Student: How does a small helical binder grip a surface that mixes greasy side chains, exposed backbone and charged groups? That is the problem at this site on a VapC family toxin from a type II toxin-antitoxin system of the PVC group.

The target sequence is: MGTGVVLDTSYLITLANPARENHDIARRYWRHFMDSQTPVFLPTIVVSEFYVRQEIPPDILRCCVVLPFNWDDARKAAELGFDQLKSKTESRDALKDDVKIIAQAAVCGAGYLITDDVRTMYLSAEALRTAGKVQFAAIKLEGGFDRAAFEKGQGCFNGLLDETEAEGDV

The starting binder, a 68-residue minibinder, is: SEILRENGLDPERRRRYFDNMKENRVELAGGELSPEEFEEFLALARRMFRAYVDSPEDIDALIEEFLQ

A model of the two together, with the target as the first chain:
Amino acid sequence: MGTGVVLDTSYLITLANPARENHDIARRYWRHFMDSQTPVFLPTIVVSEFYVRQEIPPDILRCCVVLPFNWDDARKAAELGFDQLKSKTESRDALKDDVKIIAQAAVCGAGYLITDDVRTMYLSAEALRTAGKVQFAAIKLEGGFDRAAFEKGQGCFNGLLDETEAEGDV
Amino acid sequence: SEILRENGLDPERRRRYFDNMKENRVELAGGELSPEEFEEFLALARRMFRAYVDSPEDIDALIEEFLQ
């Protein structure tokens, strides 16, 4: 069975706004998730951040499994947040929200977290994965659609990288 | 602990995700789900459970159990 993907706020903004630089890449990933029946998880923290900007498009929201922030998510976030607080020069509020999203992705057992925020979310999630603190792999939009990113850390098997379903309408 | 717990898929979390998903769909619909809206909810639930359950038959059984 495929594993799920957790969305962060930056990915959702890029997906919903055609003027964003990586919009077409975000759409190619979205099409792949829908075509492969990949569960898409939407943390309520992401909902709260996105609604400052706009309502989530109904066509996107209907395809998402909303994840409320529960007790087990909170305990996981606290566990992970200790490592994030080593850098005292960064905003504590920003670090707390990213760590909470990462914690929800870990607790729900998602295989991936997809983001358009390379400088903070992507690097933070990958640092935690390298340290063995989370099992999911982060996907960044910068650089284009990357099938190999789906194979990281999930016990992938050879031969799936030649599928063209994400680009297959040519 | 059980193997299912180690995979992040304990039975209580499965039920919690299912119930929350249904509540979210009811809120979005503004009330009771129409038959079409209910089928959309079930399709989403099946997609979610594919992350945790290998067999379509076991997914169907799980959904049937949770609808009771």

Tutor: It needs nonpolar contact, plus partners for the polar groups it covers. Every structure and outcome here comes from computation, with no binding measured.

In the starting model, the binder's second helix runs from target Asp72 and Val107, across the strand holding Val65 to Leu67, to Leu61 and Arg62. Its third helix covers target Gln37 to Phe41 and Cys63 to Val65.

Student: Each round edits the running best, initially the starting design. Would Arg13 to Ile with Leu44 to Gln make the binder better?

Tutor: Probably not; it looks far worse. Binder Arg13, in the second helix, forms a salt bridge with target Asp72 and touches Val107. Binder Leu44, in the third, rests on target Cys63, Cys64 and Val65. The variant cannot be placed reliably on the target, so its contacts are unknown. Losing a charge pair could hurt, as could putting an amide on a greasy patch.

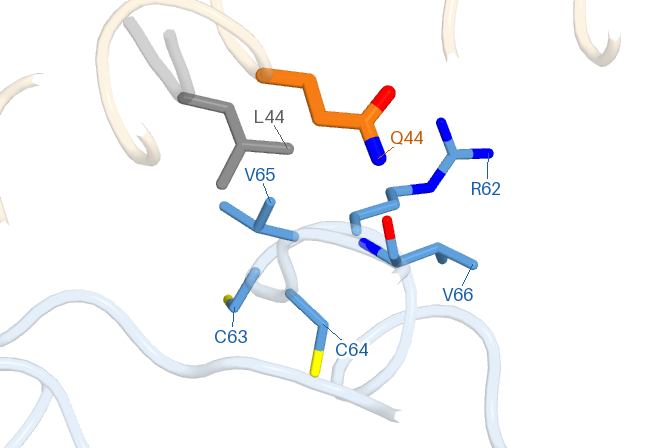
Leu44 to Gln near target Cys63, Cys64 and Val65, with the old side chain gray, the new one orange and target residues blue. Only one of the repeated predictions is pictured each time, with dashes for its possible hydrogen bonds; only those that persist from model to model count as bonds in the text.

Student: Does the Glu40 to Leu variant show enhanced affinity over the running best?

Tutor: No, predicted affinity is comparable. Binder Glu40, in the third helix, only grazes target Arg62, and leucine finds no lasting partner. The binder shifts and trades some contacts, but the glutamate seems to contribute little. The starting design stays.

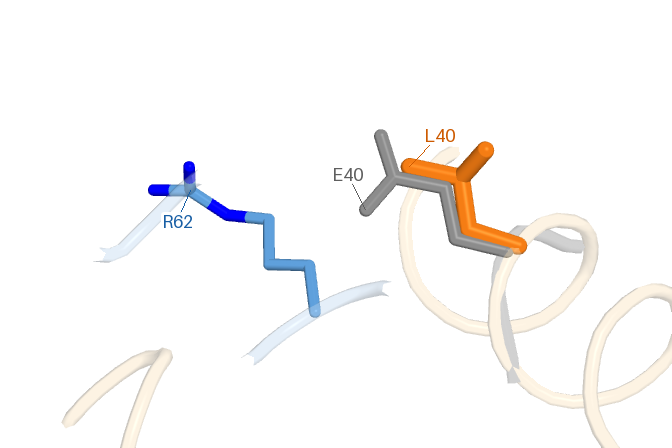
Glu40 to Leu beside target Arg62.

Student: Will the target be bound less tightly after Arg25 to Tyr?

Tutor: Yes, far less tightly, the prediction says. Binder Arg25, in the second helix, lies against target Arg62 and hydrogen-bonds to its backbone. With tyrosine, no dependable arrangement of the complex emerges. A rigid ring may fit poorly where a slender, flexible chain lay.

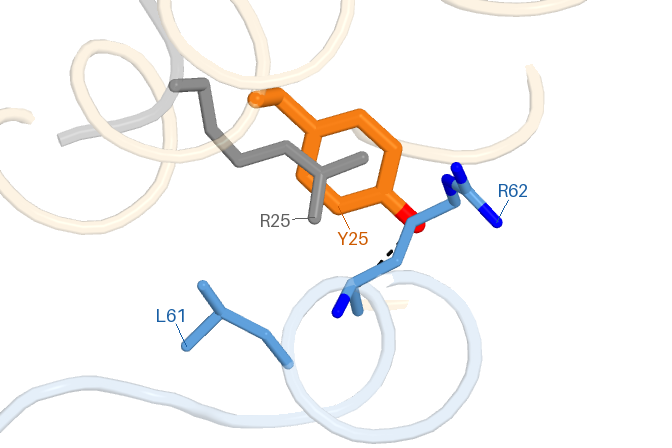
Arg25 to Tyr near target Leu61 and Arg62.

Student: If the running best acquires both Arg16 to His and Arg25 to Tyr, which direction would binding move?

Tutor: Steeply downward, most likely. Binder Arg16, in the second helix, touches target Asn70 and pairs with Asp72. Histidine touches Pro68 and hydrogen-bonds to Asn70, but lacks the salt bridge. Tyr25 meets target Arg62 without the backbone bond, and the binder shifts. Tyrosine alone is already very damaging, so histidine's share is unclear.

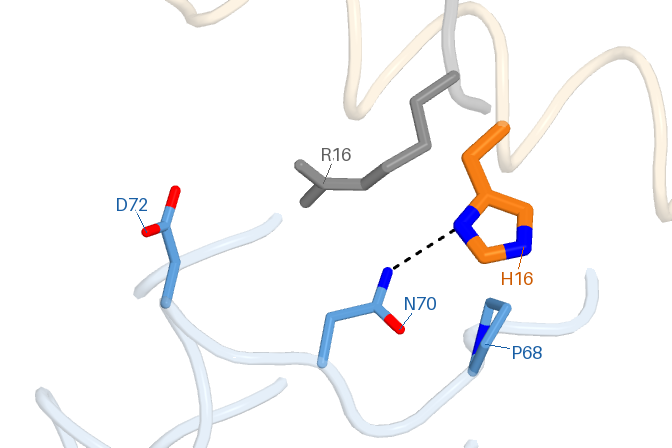
Arg16 to His near target Pro68, Asn70 and Asp72.

Student: Does Arg14 to Ile do anything to binding at all?

Tutor: Yes, it is predicted to strengthen it, and this becomes the running best. Position 14 is in the binder's second helix, and neither side chain holds on to the target. Elsewhere, binder Arg47 gains target Met34, and binder Ala51 gains Pro39 and Phe41, while binder Asn24 leaves target Val66 and Tyr52 leaves Phe41. The effect looks indirect, perhaps a change in how the helices settle.

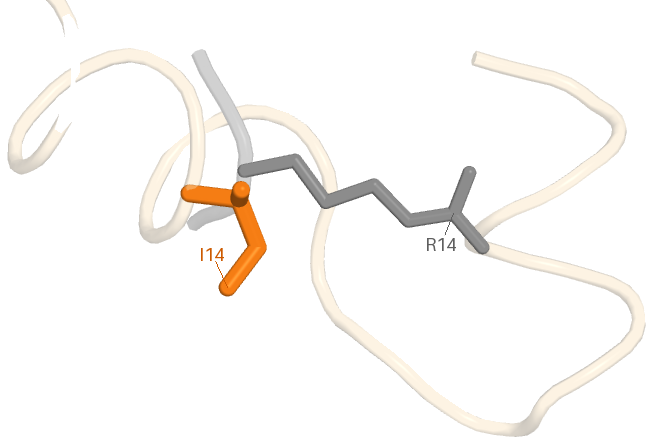
Arg14 to Ile, with no target residue close enough to be drawn.

Student: Would Ile14 to Ala with Arg25 to Met make the binder better?

Tutor: Probably not; it looks worse. Ala14, like isoleucine, stays clear of the target. Met25 still lies against target Arg62, but cannot donate a hydrogen bond to its backbone, and binder Met48 loses target Phe41. Either substitution could be responsible, so Ile14 and Arg25 remain.

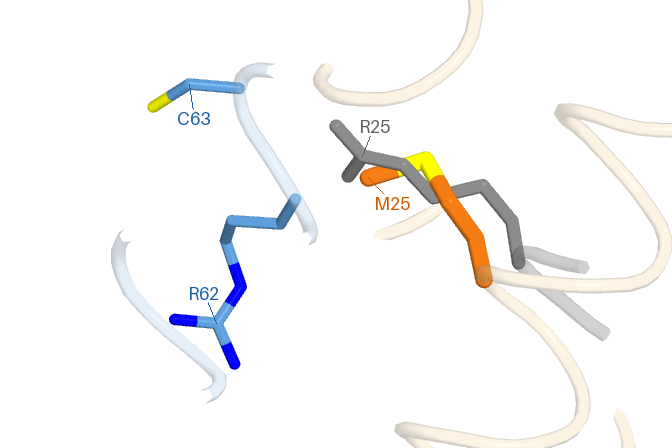
Arg25 to Met near target Arg62 and Cys63.

Student: Does the variant with Arg13 to Met and Tyr17 to Gln show enhanced affinity?

Tutor: No, its modelled affinity is greatly diminished. Met13 touches target Val107 and Cys108, but gives up arginine's salt bridge to Asp72 and its hydrogen bond to the Val107 backbone. Binder Tyr17, one helical turn along, spans target Leu67, Pro68 and Cys108, whereas glutamine reaches only Leu67. Charge pairing and broad nonpolar cover disappear together, and both may matter.

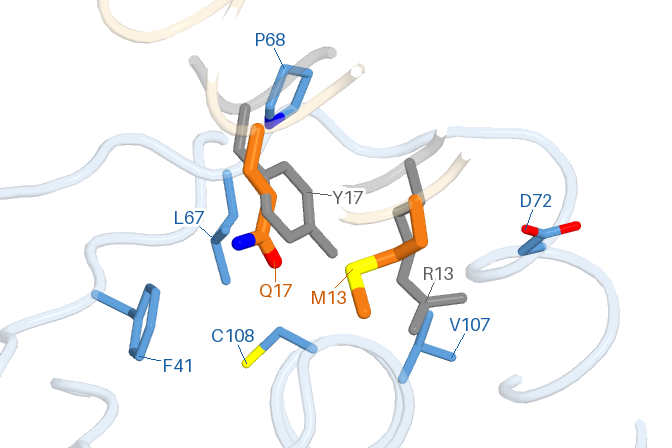
Tyr17 to Gln and Arg13 to Met near target Leu67, Pro68, Asp72, Val107 and Cys108.

Student: Will the target be bound less tightly after Arg16 to Leu and Arg25 to Lys?

Tutor: Yes, much less tightly in the model. Leu16 rests on target Pro68 and Asn70 but cannot pair with Asp72, and binder Asp10 now sits near that aspartate, where the two negative charges may repel. Lys25 merely brushes target Arg62, without the backbone bond. This round cannot divide the loss between them.

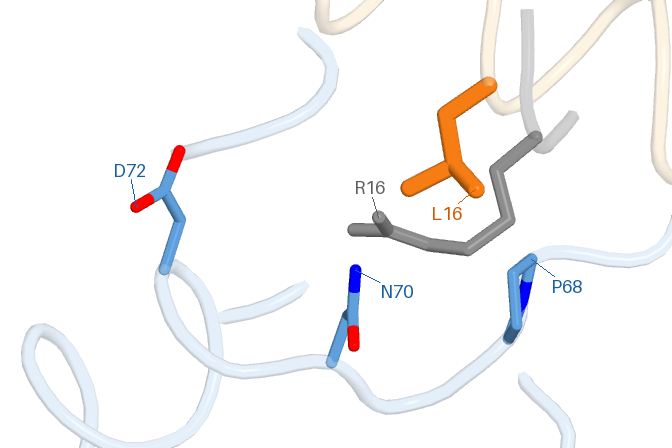
Arg16 to Leu near target Pro68, Asn70 and Asp72.

Student: Suppose the running best acquires Arg25 to Gln and Val26 to Ile. Which way would binding move?

Tutor: Probably nowhere; it stays flat. Gln25 only skims target Arg62, and its neighbor at binder position 26 has no stable target contact as valine or isoleucine. The backbone hydrogen bond is evidently dispensable in this variant, though the contacts don't explain why. Neither substitution is kept.

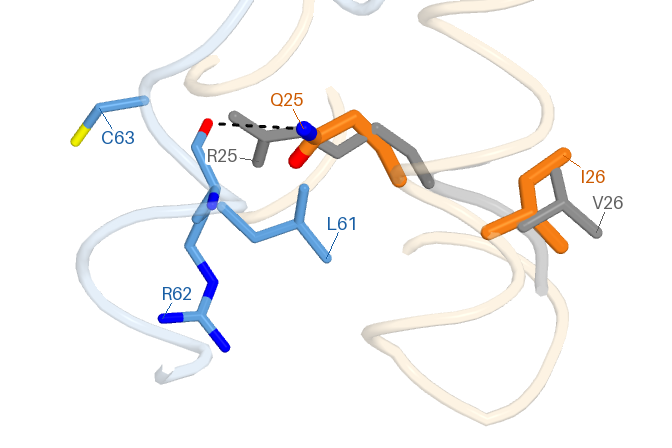
Arg25 to Gln and Val26 to Ile, with target Leu61, Arg62 and Cys63.

Student: Does Glu6 to Ala with Arg25 to Gln do anything to binding?

Tutor: Not really, it's predicted to be neutral. Position 6, in the binder's first helix, is away from the interface either way. This time Gln25 does hydrogen-bond to the backbone of target Arg62, as its amide allows. Glutamine appears tolerated with or without that bond, but the running best is unchanged.

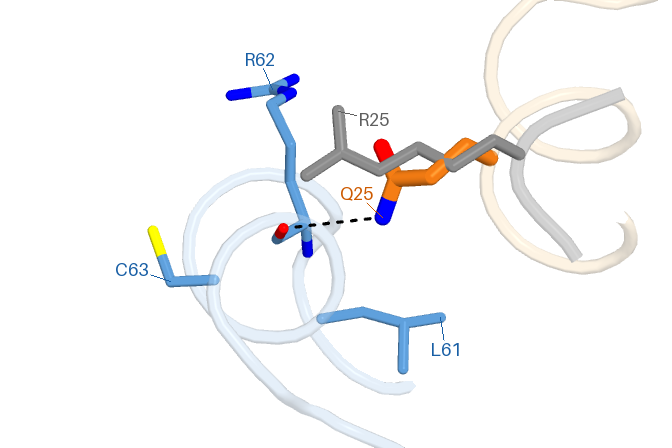
Arg25 to Gln near target Leu61, Arg62 and Cys63.

Student: Would Glu6 to Ala with Leu9 to Ala make the binder better?

Tutor: Probably, yes, and both join Ile14 in the new running best. Neither position 6 nor position 9, in the loop after the binder's first helix, engages the target before or after. Binder Arg47 even loses a hydrogen bond to target Gln37, so the contacts don't account for the gain. The binder's own fold may be affected, but neither alanine is tried alone.

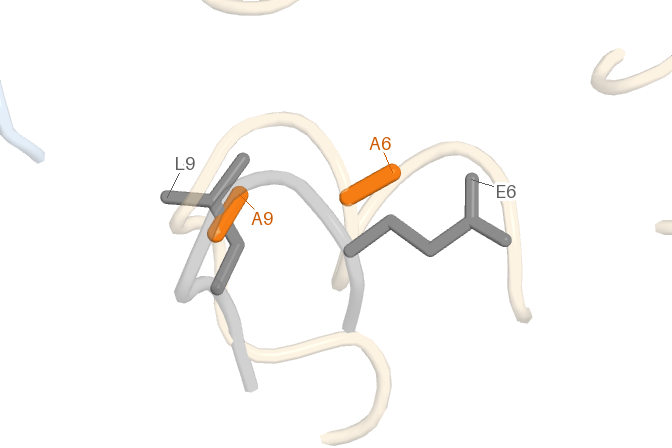
Glu6 to Ala and Leu9 to Ala, with no target residue near enough to be drawn.

Student: Does the Met48 to His variant show enhanced affinity over the running best?

Tutor: No, computed affinity is diminished. Binder Met48, in the third helix, lies on target Phe41 and Val65. Histidine touches both as well, but binder Leu44 loses Val65. Flexible, nonpolar methionine presumably molds to this greasy strand surface better than a stiff, polar ring, so it stays.

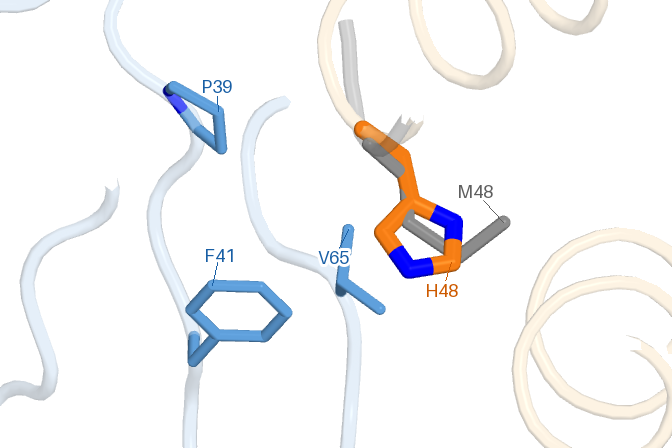
Met48 to His near target Pro39, Phe41 and Val65.

Student: Will the target be bound less tightly after Arg50 to Glu?

Tutor: Yes, a large loss is expected. Binder Arg50, in the third helix, leans on target Gln37 and hydrogen-bonds to the backbone of Ser36 and Gln37. Glutamate makes only glancing contact with target Thr3 and Gln37. Backbone carbonyls need a donor, which arginine supplies and a carboxylate cannot, and that plausibly explains the drop.

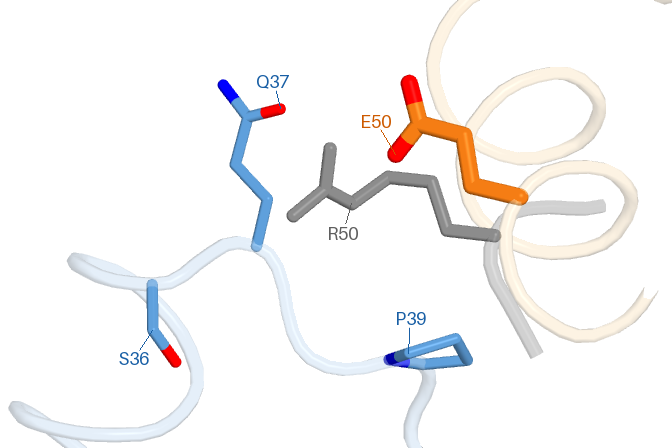
Arg50 to Glu near target Ser36, Gln37 and Pro39.

Student: If the running best acquires Tyr17 to Ile and Arg25 to Asp, where would binding go?

Tutor: Sharply downward, most likely. Ile17 keeps target Leu67 but misses Pro68 and Cys108, and short Asp25 loses hold of target Arg62 despite their opposite charges. The loosening spreads along the helix: binder Arg16 leaves target Asn70, Asn20 loses its bond to the Val66 backbone, and Leu28 leaves Leu61. Both replacements may lack the reach.

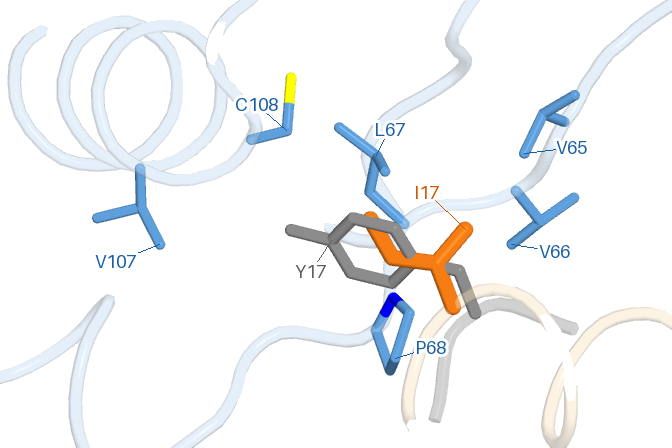
Tyr17 to Ile near target Leu67, Pro68 and Cys108.

Student: Does Arg16 to Thr with Tyr17 to Val do anything to binding?

Tutor: Yes, the prediction is that it weakens it greatly. Thr16 hardly reaches target Pro68 and Asn70 and forms no salt bridge, while binder Asp10 again sits near target Asp72. Val17 retains only target Leu67. Both new residues are short and beta-branched, so they may unsettle the helix as well as cover less surface.

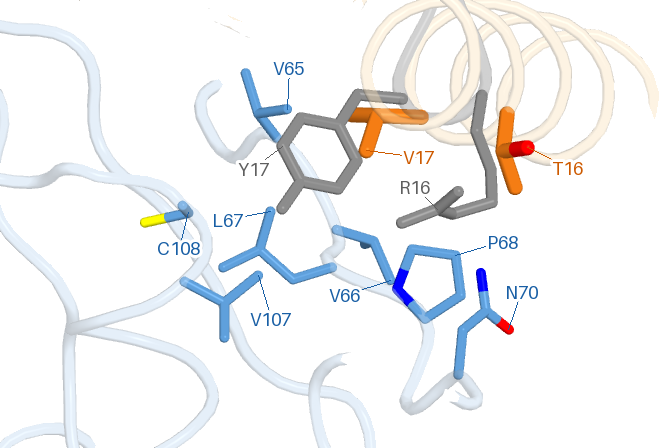
Tyr17 to Val and Arg16 to Thr near target Leu67, Pro68, Asn70 and Cys108.

Student: Would Arg13 to Leu with Asp54 to Ser make the binder better?

Tutor: Probably not; it looks worse. Leu13 keeps target Val107 but drops the salt bridge with Asp72. Position 54, in a binder loop, has no persistent target contact with either residue. The lost charge pair is the likelier cause, although an indirect effect of serine is possible.

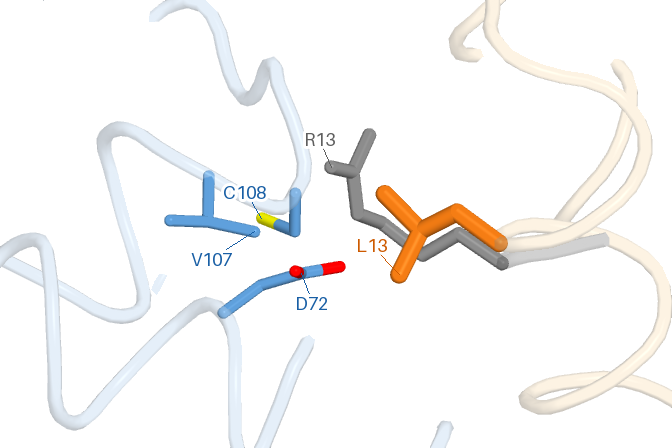
Arg13 to Leu near target Asp72, Val107 and Cys108.

Student: Does the Arg25 to Lys variant show enhanced affinity over the running best?

Tutor: No, predicted affinity is diminished. Lysine fails to maintain arginine's contact with target Arg62, and binder Leu28 loses target Leu61. Positive charge alone seems insufficient. Arginine and glutamine both end in flat, hydrogen-donating groups, which may suit this spot better.

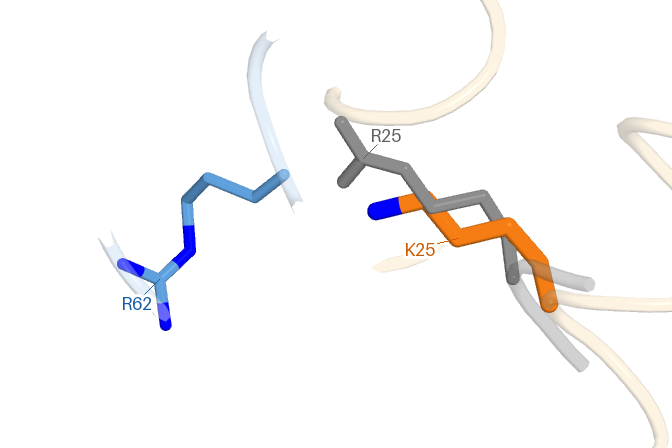
Arg25 to Lys beside target Arg62.

Student: Which design comes out best overall?

Tutor: The one carrying Glu6 to Ala, Leu9 to Ala and Arg14 to Ile. It is predicted to bind far better than the start, with a confidently modelled interface, although none of those residues steadily touches the target.

Its sequence is: SEILRANGADPERIRRYFDNMKENRVELAGGELSPEEFEEFLALARRMFRAYVDSPEDIDALIEEFLQ

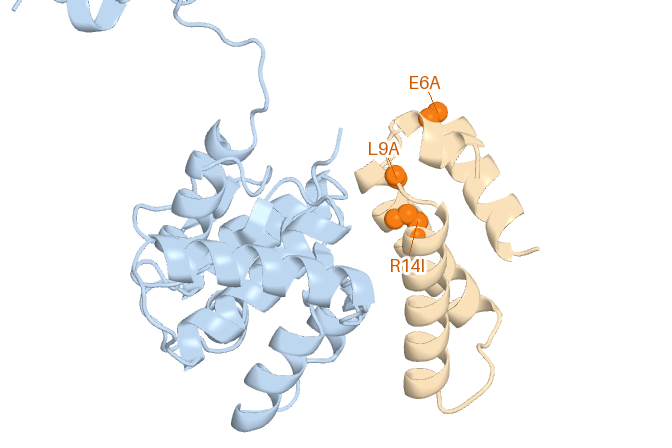
The whole final complex, with the target pale blue, the binder pale orange and the side chains that differ from the start as orange spheres.

Student: So what does this target want from a binder?

Tutor: The predictions favor arginines at binder positions 13 and 16 to pair with target Asp72, and a broad aromatic side chain at 17 to cover Leu67, Pro68 and Cys108. Those positions change only in paired substitutions, so their individual weights are uncertain.

They favor nonpolar side chains over target Phe41 and Cys63 to Val65, most clearly binder Met48, with Leu44 and Met21 alongside. Exposed target backbone suits hydrogen-bond donors: binder Arg50 at Ser36 and Gln37, and Arg25 at Arg62, where glutamine appears tolerated.

They disfavor tyrosine or lysine at 25, histidine at 48 and glutamate at 50, and probably shorter or uncharged replacements at 13 and 16 and smaller ones at 17. The predicted gains come from keeping the contacting side chains and adjusting the binder around them.